# Shaping a minibinder against a bacterial MPN domain protein

Our target is a bacterial MPN domain-containing protein: MSQLIIPQQIFEEMIAHCKEGYPNEACGILAGSGNEVSKIYRMTNIENSPVTYMLDPKEQFNVMKDMREGNLSMIAIFHSHPSSAAYPSQRDVSLAFYEDAVYIIVSLMQKEPVVKGFLIKEGEIKETEIILKA

We start from this 89-residue minibinder: LEELIRDFTPRERIVFFRLVQIIRENYPDDAGEVDEEEIYRILAEVVRLVRAGRVDEAAAVLRRHFPDIEEDEARAYLRYQHHMIQRGR

Computed backbone of the complex, before any changes:
């Protein structure tokens, strides 16, 4: 997937969720069809850490069920970097088990958030283009 | 209960107790046919299978005891949890 389409409202909601978690990493899932996002799942970082995250396993189960019932696919997994750039760490790469999902990183290191998306496959990182839809 | 999960890591304990919650909250009809102590025993076995990477077997155990759980959802969920608990080891 070389391009990911995100509605402006969902993009803003993702950033707001990440800011609300500061100084801890925030996380969630973007779902939709094909390469177009239509739903955000704001989730809990059960680790409560500024440098690591784990999706709450109960929330993840419920989200997977909700996506199936709504005929949605997981398009992206997002998490924030409160104090580092919008680029996957070695840990992020080692934990990128969903090869078809886009890994979105929201950096809060600077005043204006920087958002980038990546495909991570077999340890290789390819940046994806995020296209905002009004 | 403690003797069932004595050797679980912190992440394995989190996954175990979240599974208990999922079964009780999302599959109350299935859970109502199984007493509480048996639910703990079943879910501890599931976590041990997930720890070992035996995700298909773990899903089969879940579905045998809680048949309202959808197979593809269980397998995808348990595969994710396998990777998360390996990280915590």

The site centres on a target helix carrying P57, K58, Q60, F61, N62, M64, K65 and R68, a mix of hydrophobic, polar and positively charged side chains. Around it, the target offers I46, E47 and M54, and a stretch from S94 to Y98. The binder meets this surface mainly with helices 1 and 5.

Every structure and effect here comes from computed predictions, not from measurement.

## 1. I14W/N26W

We begin with I14W/N26W, and the predicted effect is strongly negative. In the starting binder, I14 rests against target I46 and P57, while N26 hydrogen-bonds to target N62. The mutant has no reliable placement on the target. Either tryptophan may be too bulky, but we cannot separate them.

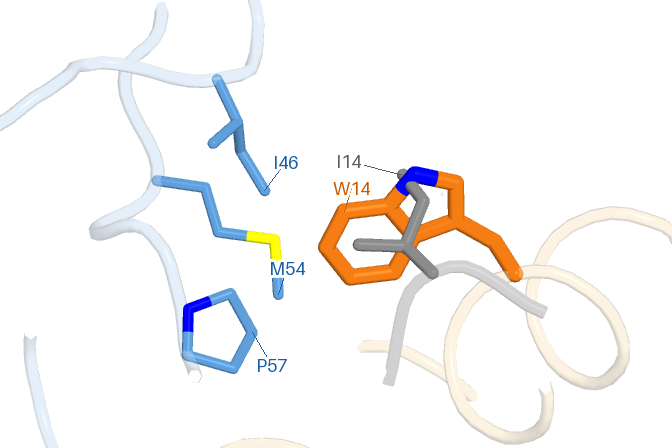
Here is I14W near target I46, M54 and P57, with the old side chain gray, the new one orange and target residues blue. Only one of the repeated predictions is pictured each time, with dashes for its possible hydrogen bonds; the text goes by what most predictions agree on, which may be fewer bonds.

## 2. R18A/E70W

R18A/E70W is predicted to be helpful, and becomes the best design so far. Alanine gives up the arginine's salt bridge to target D56 but still touches P57 and K58. In the binder's loop, position 70 trades target R68 for F61, which binder Y27 lets go. The gain could come from removing a positive charge beside the target's lysine, from covering its aromatic ring, or both.

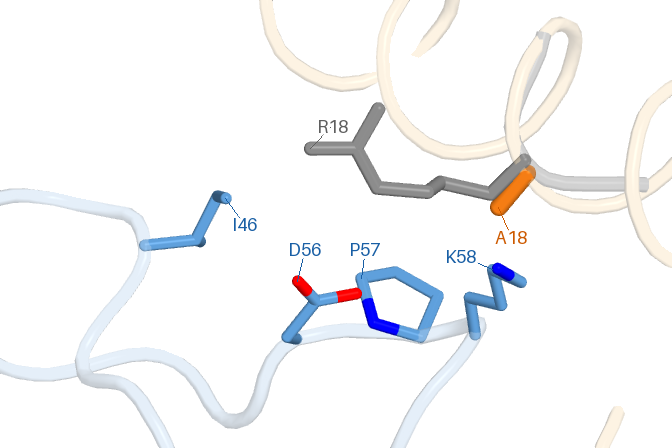
R18A is shown with target I46, D56, P57 and K58.

## 3. E73W/Q81D

With E73W/Q81D, predicted affinity falls. Binder position 73 exchanges its salt bridge to target R68 for contacts with Q60, F61 and M64, while position 81 loses its hold on target P57 and Q60. The binder shifts, and helix 1 leaves target I46, E47 and M54. Perhaps the tryptophan fits only at the expense of contacts elsewhere, though the aspartate may contribute.

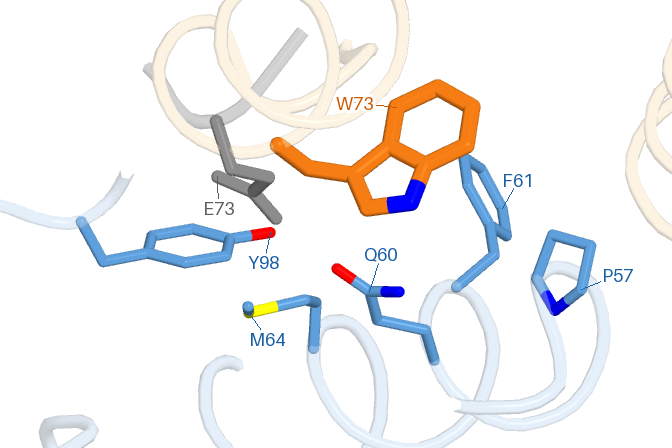
E73W appears near target Q60, F61 and M64, with the old binder laid onto the new pose.

## 4. I14V/I22M

I14V/I22M brings a large predicted loss. Binder I14 normally meets target I46 and P57, and binder I22 meets target K58 and F61. Both replacements stay hydrophobic, yet no convincing complex emerges. That suggests shape matters at one or both positions.

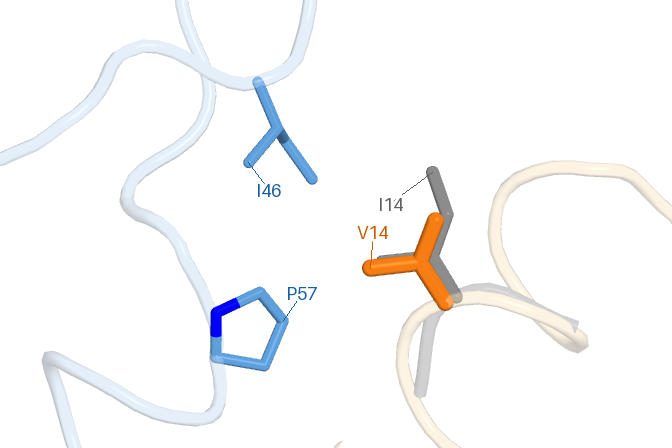
I14V is drawn beside target I46 and P57.

## 5. I69Y/E73H

Next, I69Y/E73H is predicted to weaken binding greatly. Before the changes, binder I69 leans on target F61 and binder E73 pairs with target R68. A crowded loop or a lost charge pair could be responsible, but the mutant's position is too uncertain to tell.

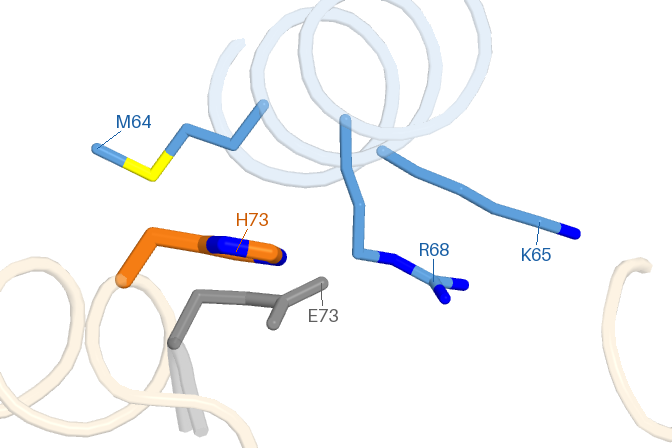
We see E73H with target M64, K65 and R68.

## 6. R11Y/A18L

For R11Y/A18L, predicted affinity falls steeply. Binder R11 forms a salt bridge to target E47 and touches M54, although it also lies near the like charge of target R91. Binder A18 sits against target P57 and K58. With both replaced, there are no trustworthy new contacts to explain the loss.

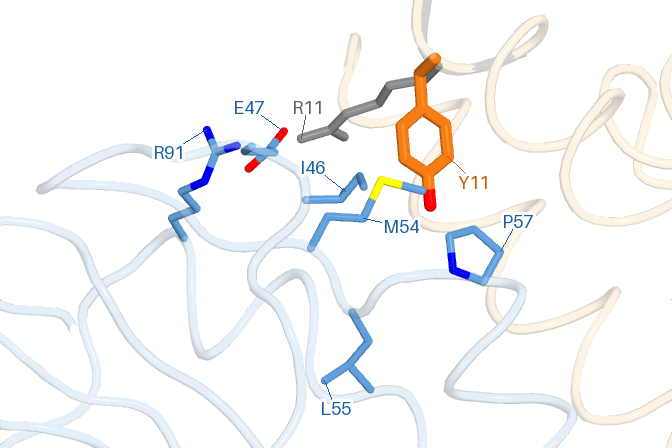
R11Y is laid onto the earlier design's pose, near target I46, E47, M54, P57 and R91.

## 7. A76Q/Y77Q

A76Q/Y77Q is predicted to be very harmful. Binder A76 only grazes target Y98. Its neighbour Y77, however, lies across target P57, Q60, F61 and M64 and hydrogen-bonds to the P57 backbone. The mutant cannot be placed with confidence, and losing that ring seems the likelier cause.

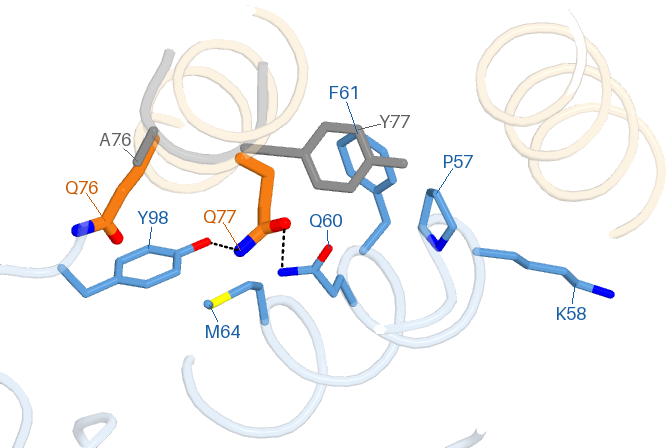
Y77Q and A76Q appear with target P57, Q60, F61, M64 and Y98.

## 8. I14M/Y77S

The predicted effect of I14M/Y77S is strongly negative, and the binding arrangement is again unresolved. Serine is presumably too short to cover the target from P57 to M64 as tyrosine does. Methionine also alters the fit against target I46 and P57, so either change could matter.

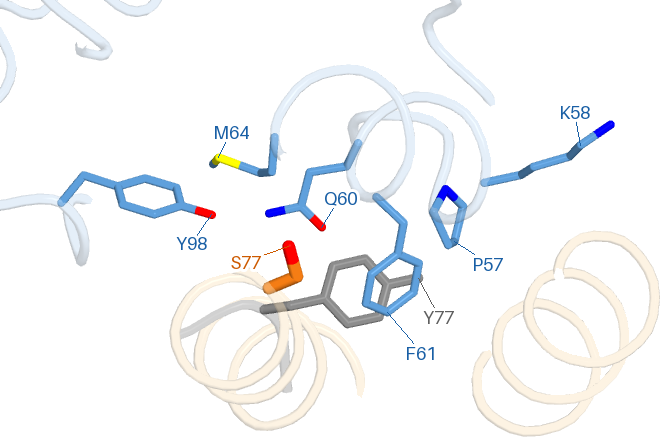
Y77S is shown facing target P57, Q60, F61 and M64.

## 9. A18G

The single change A18G gives a predicted loss. Alanine's methyl group nestles against target P57 and K58, whereas glycine only brushes K58. Binder E73 picks up target K65, but that does not compensate. The missing methyl probably costs some packing, and glycine may also loosen helix 1.

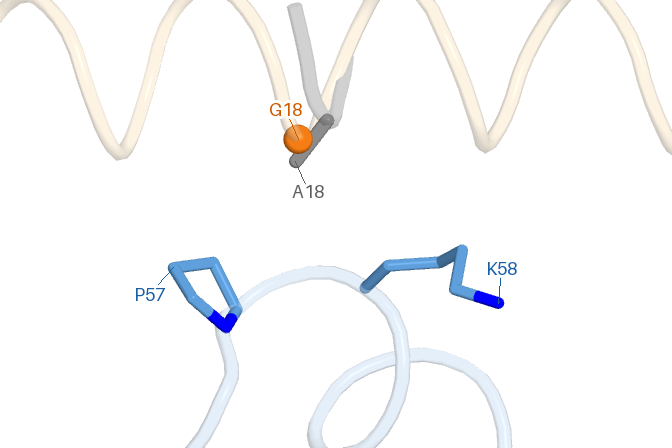
A18G is drawn with target P57 and K58.

## 10. E73L

E73L is predicted to strengthen binding greatly, and we carry it forward. Glutamate's salt bridge to target R68 goes, and leucine settles against target F61, M64 and K65. This patch appears to suit a medium-sized hydrophobic side chain, since even lysine offers a nonpolar stem.

Notice the neighbours, too. Binder D72 takes over the bridge to target R68, binder N26 regains target N62, and binder Y27 returns to target F61. Meanwhile, binder Q81 eases away from target P57.

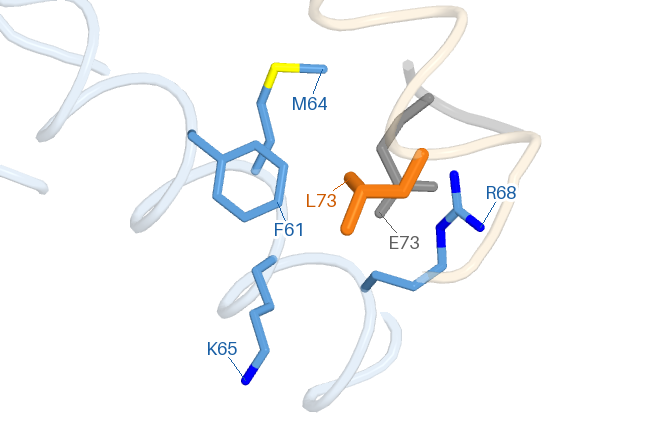
E73L appears among target F61, M64, K65 and R68.

## 11. R11Y/W70P

With R11Y/W70P, predicted affinity rises sharply, making this the best design so far. Tyrosine drops the salt bridge to target E47, covers I46, M54 and P57, and removes a positive charge near target R91. Proline touches target R68, as the tryptophan does by this stage. Binder V15 gains target P57 and binder Q21 hydrogen-bonds to target K58, while binder Q81 loses its bond to target Q60.

Either change could drive the gain. But recall that mutant 6 also carries R11Y: its loss now points toward A18L, or toward the different surrounding sequence.

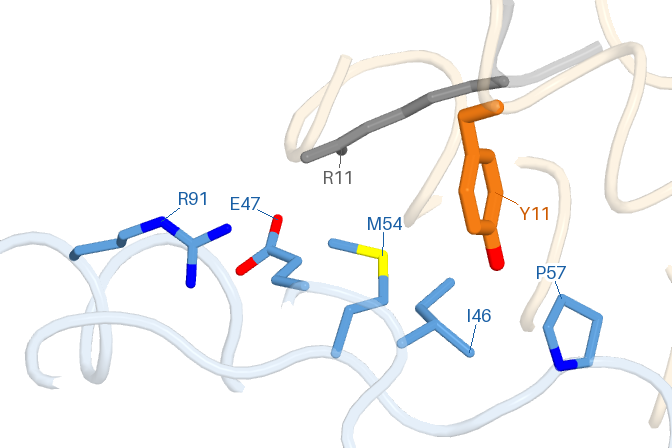
R11Y is shown with target I46, E47, M54, P57 and R91.

## 12. Q21D

Q21D is predicted to be harmless but no better, so we keep glutamine. A hydrogen bond to target K58 becomes a salt bridge. The added charge may offer little because binder E25 already pairs with that lysine.

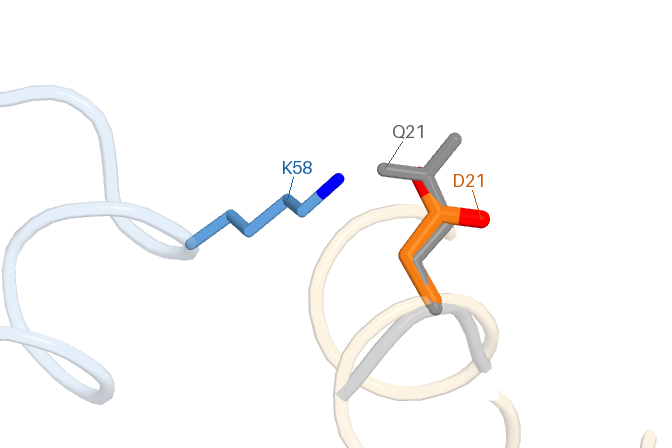
We see Q21D beside target K58.

## 13. Y27Q/D72N

Y27Q/D72N produces a large predicted loss. Binder Y27 lies against target F61 and K65, whereas glutamine finds no lasting contact. Neutral asparagine at 72 forfeits the salt bridge to target R68. Binder N26 also switches its hydrogen bond from target N62 to K65, and binder Q21 loses its bond to target K58. Both the ring and the charge plausibly matter, though neither is tested alone.

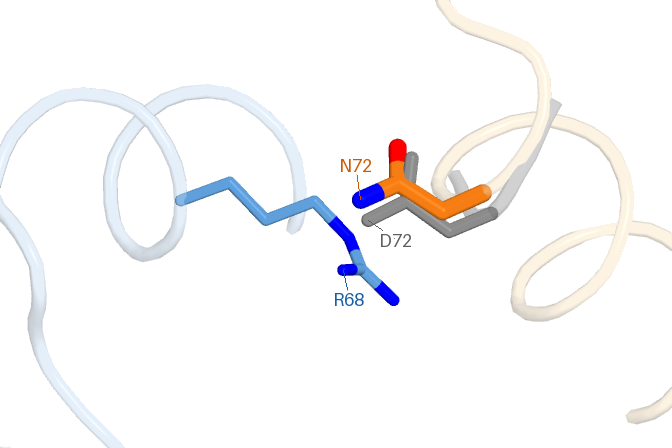
D72N is drawn next to target R68.

## 14. Q81R

Q81R leaves predicted affinity about level, and is not carried forward. Glutamine hardly reaches target P57, while arginine presses against it and hydrogen-bonds to Q60. However, binder Y11 and V15 lose target P57, and binder Q21 loses its bond to target K58. The gains and losses may simply cancel.

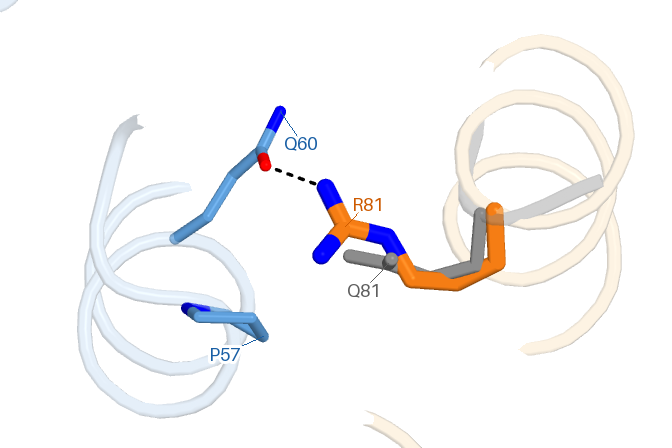
Q81R appears with target P57 and Q60.

## 15. Y11A/R89Q

Y11A/R89Q is predicted to weaken binding. Alanine cannot maintain the tyrosine's contacts with target I46, M54 and P57, and glutamine at the binder's end gives up a salt bridge to target E47. Binder V15 also loses target P57, and binder H83 its hydrogen bond to target L95. Both changes remove contacts, so they may share the cost.

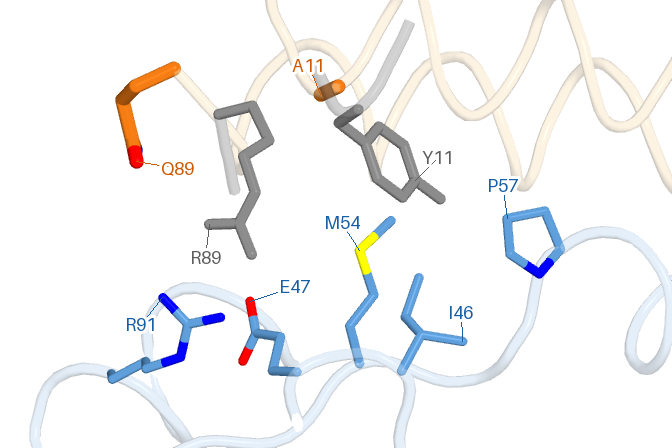
Y11A and R89Q are shown with target I46, E47, M54, P57 and R91.

## 16. R79V

For R79V, the predicted effect is neutral, and arginine stays. Both side chains rest on target F97, which suggests that this contact needs some nonpolar surface more than a charge.

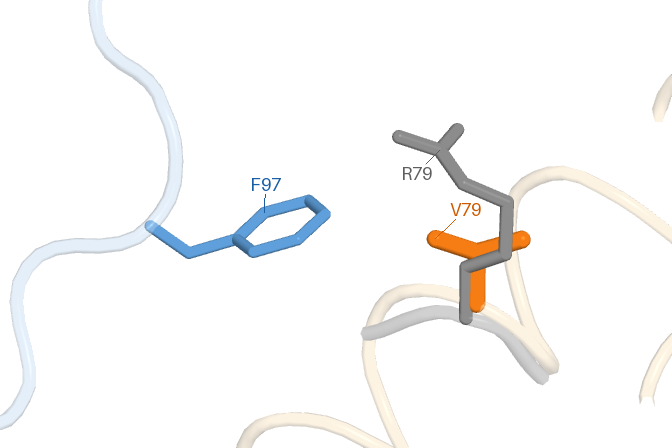
R79V is drawn beside target F97.

## What this target wants

The best design overall is mutant 11, carrying R11Y/R18A/E70P/E73L, with a confidently modelled interface and a large predicted gain over the start: LEELIRDFTPYERIVFFALVQIIRENYPDDAGEVDEEEIYRILAEVVRLVRAGRVDEAAAVLRRHFPDIPEDLARAYLRYQHHMIQRGR

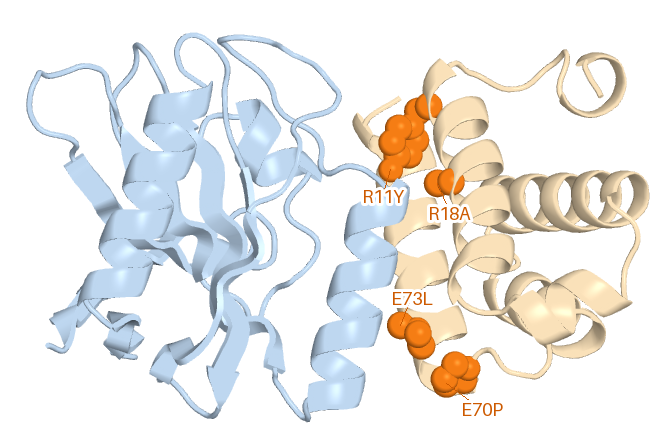
The final complex shows the target in pale blue and the binder in pale orange, with side chains that differ from the start as orange spheres.

The predictions favor a closely fitted hydrophobic centre. On binder helix 5, that means leucine at 73 and tyrosine at 77 over target F61 and M64, supported by the loop's Y27. On helix 1, it means tyrosine at 11, isoleucine at 14 and alanine at 18 around target P57, with isoleucine at 22 against target F61. Single changes support leucine over glutamate at 73 and alanine over glycine at 18. The other preferences are inferred from paired changes.

Around that centre, the favored design supplies polar partners: binder E25, D72 and R89 pair with target K58, R68 and E47, respectively. Binder positions 21, 79 and 81 each tolerate the alternative tried, so an extra salt bridge or hydrogen bond need not raise predicted affinity.

What should we avoid? The predictions disfavor glycine at binder position 18, and they caution against leucine there, aromatic rings at 73, replacing I14, removing the charge at 72, or trading the tyrosines at 11, 27 and 77 for smaller side chains.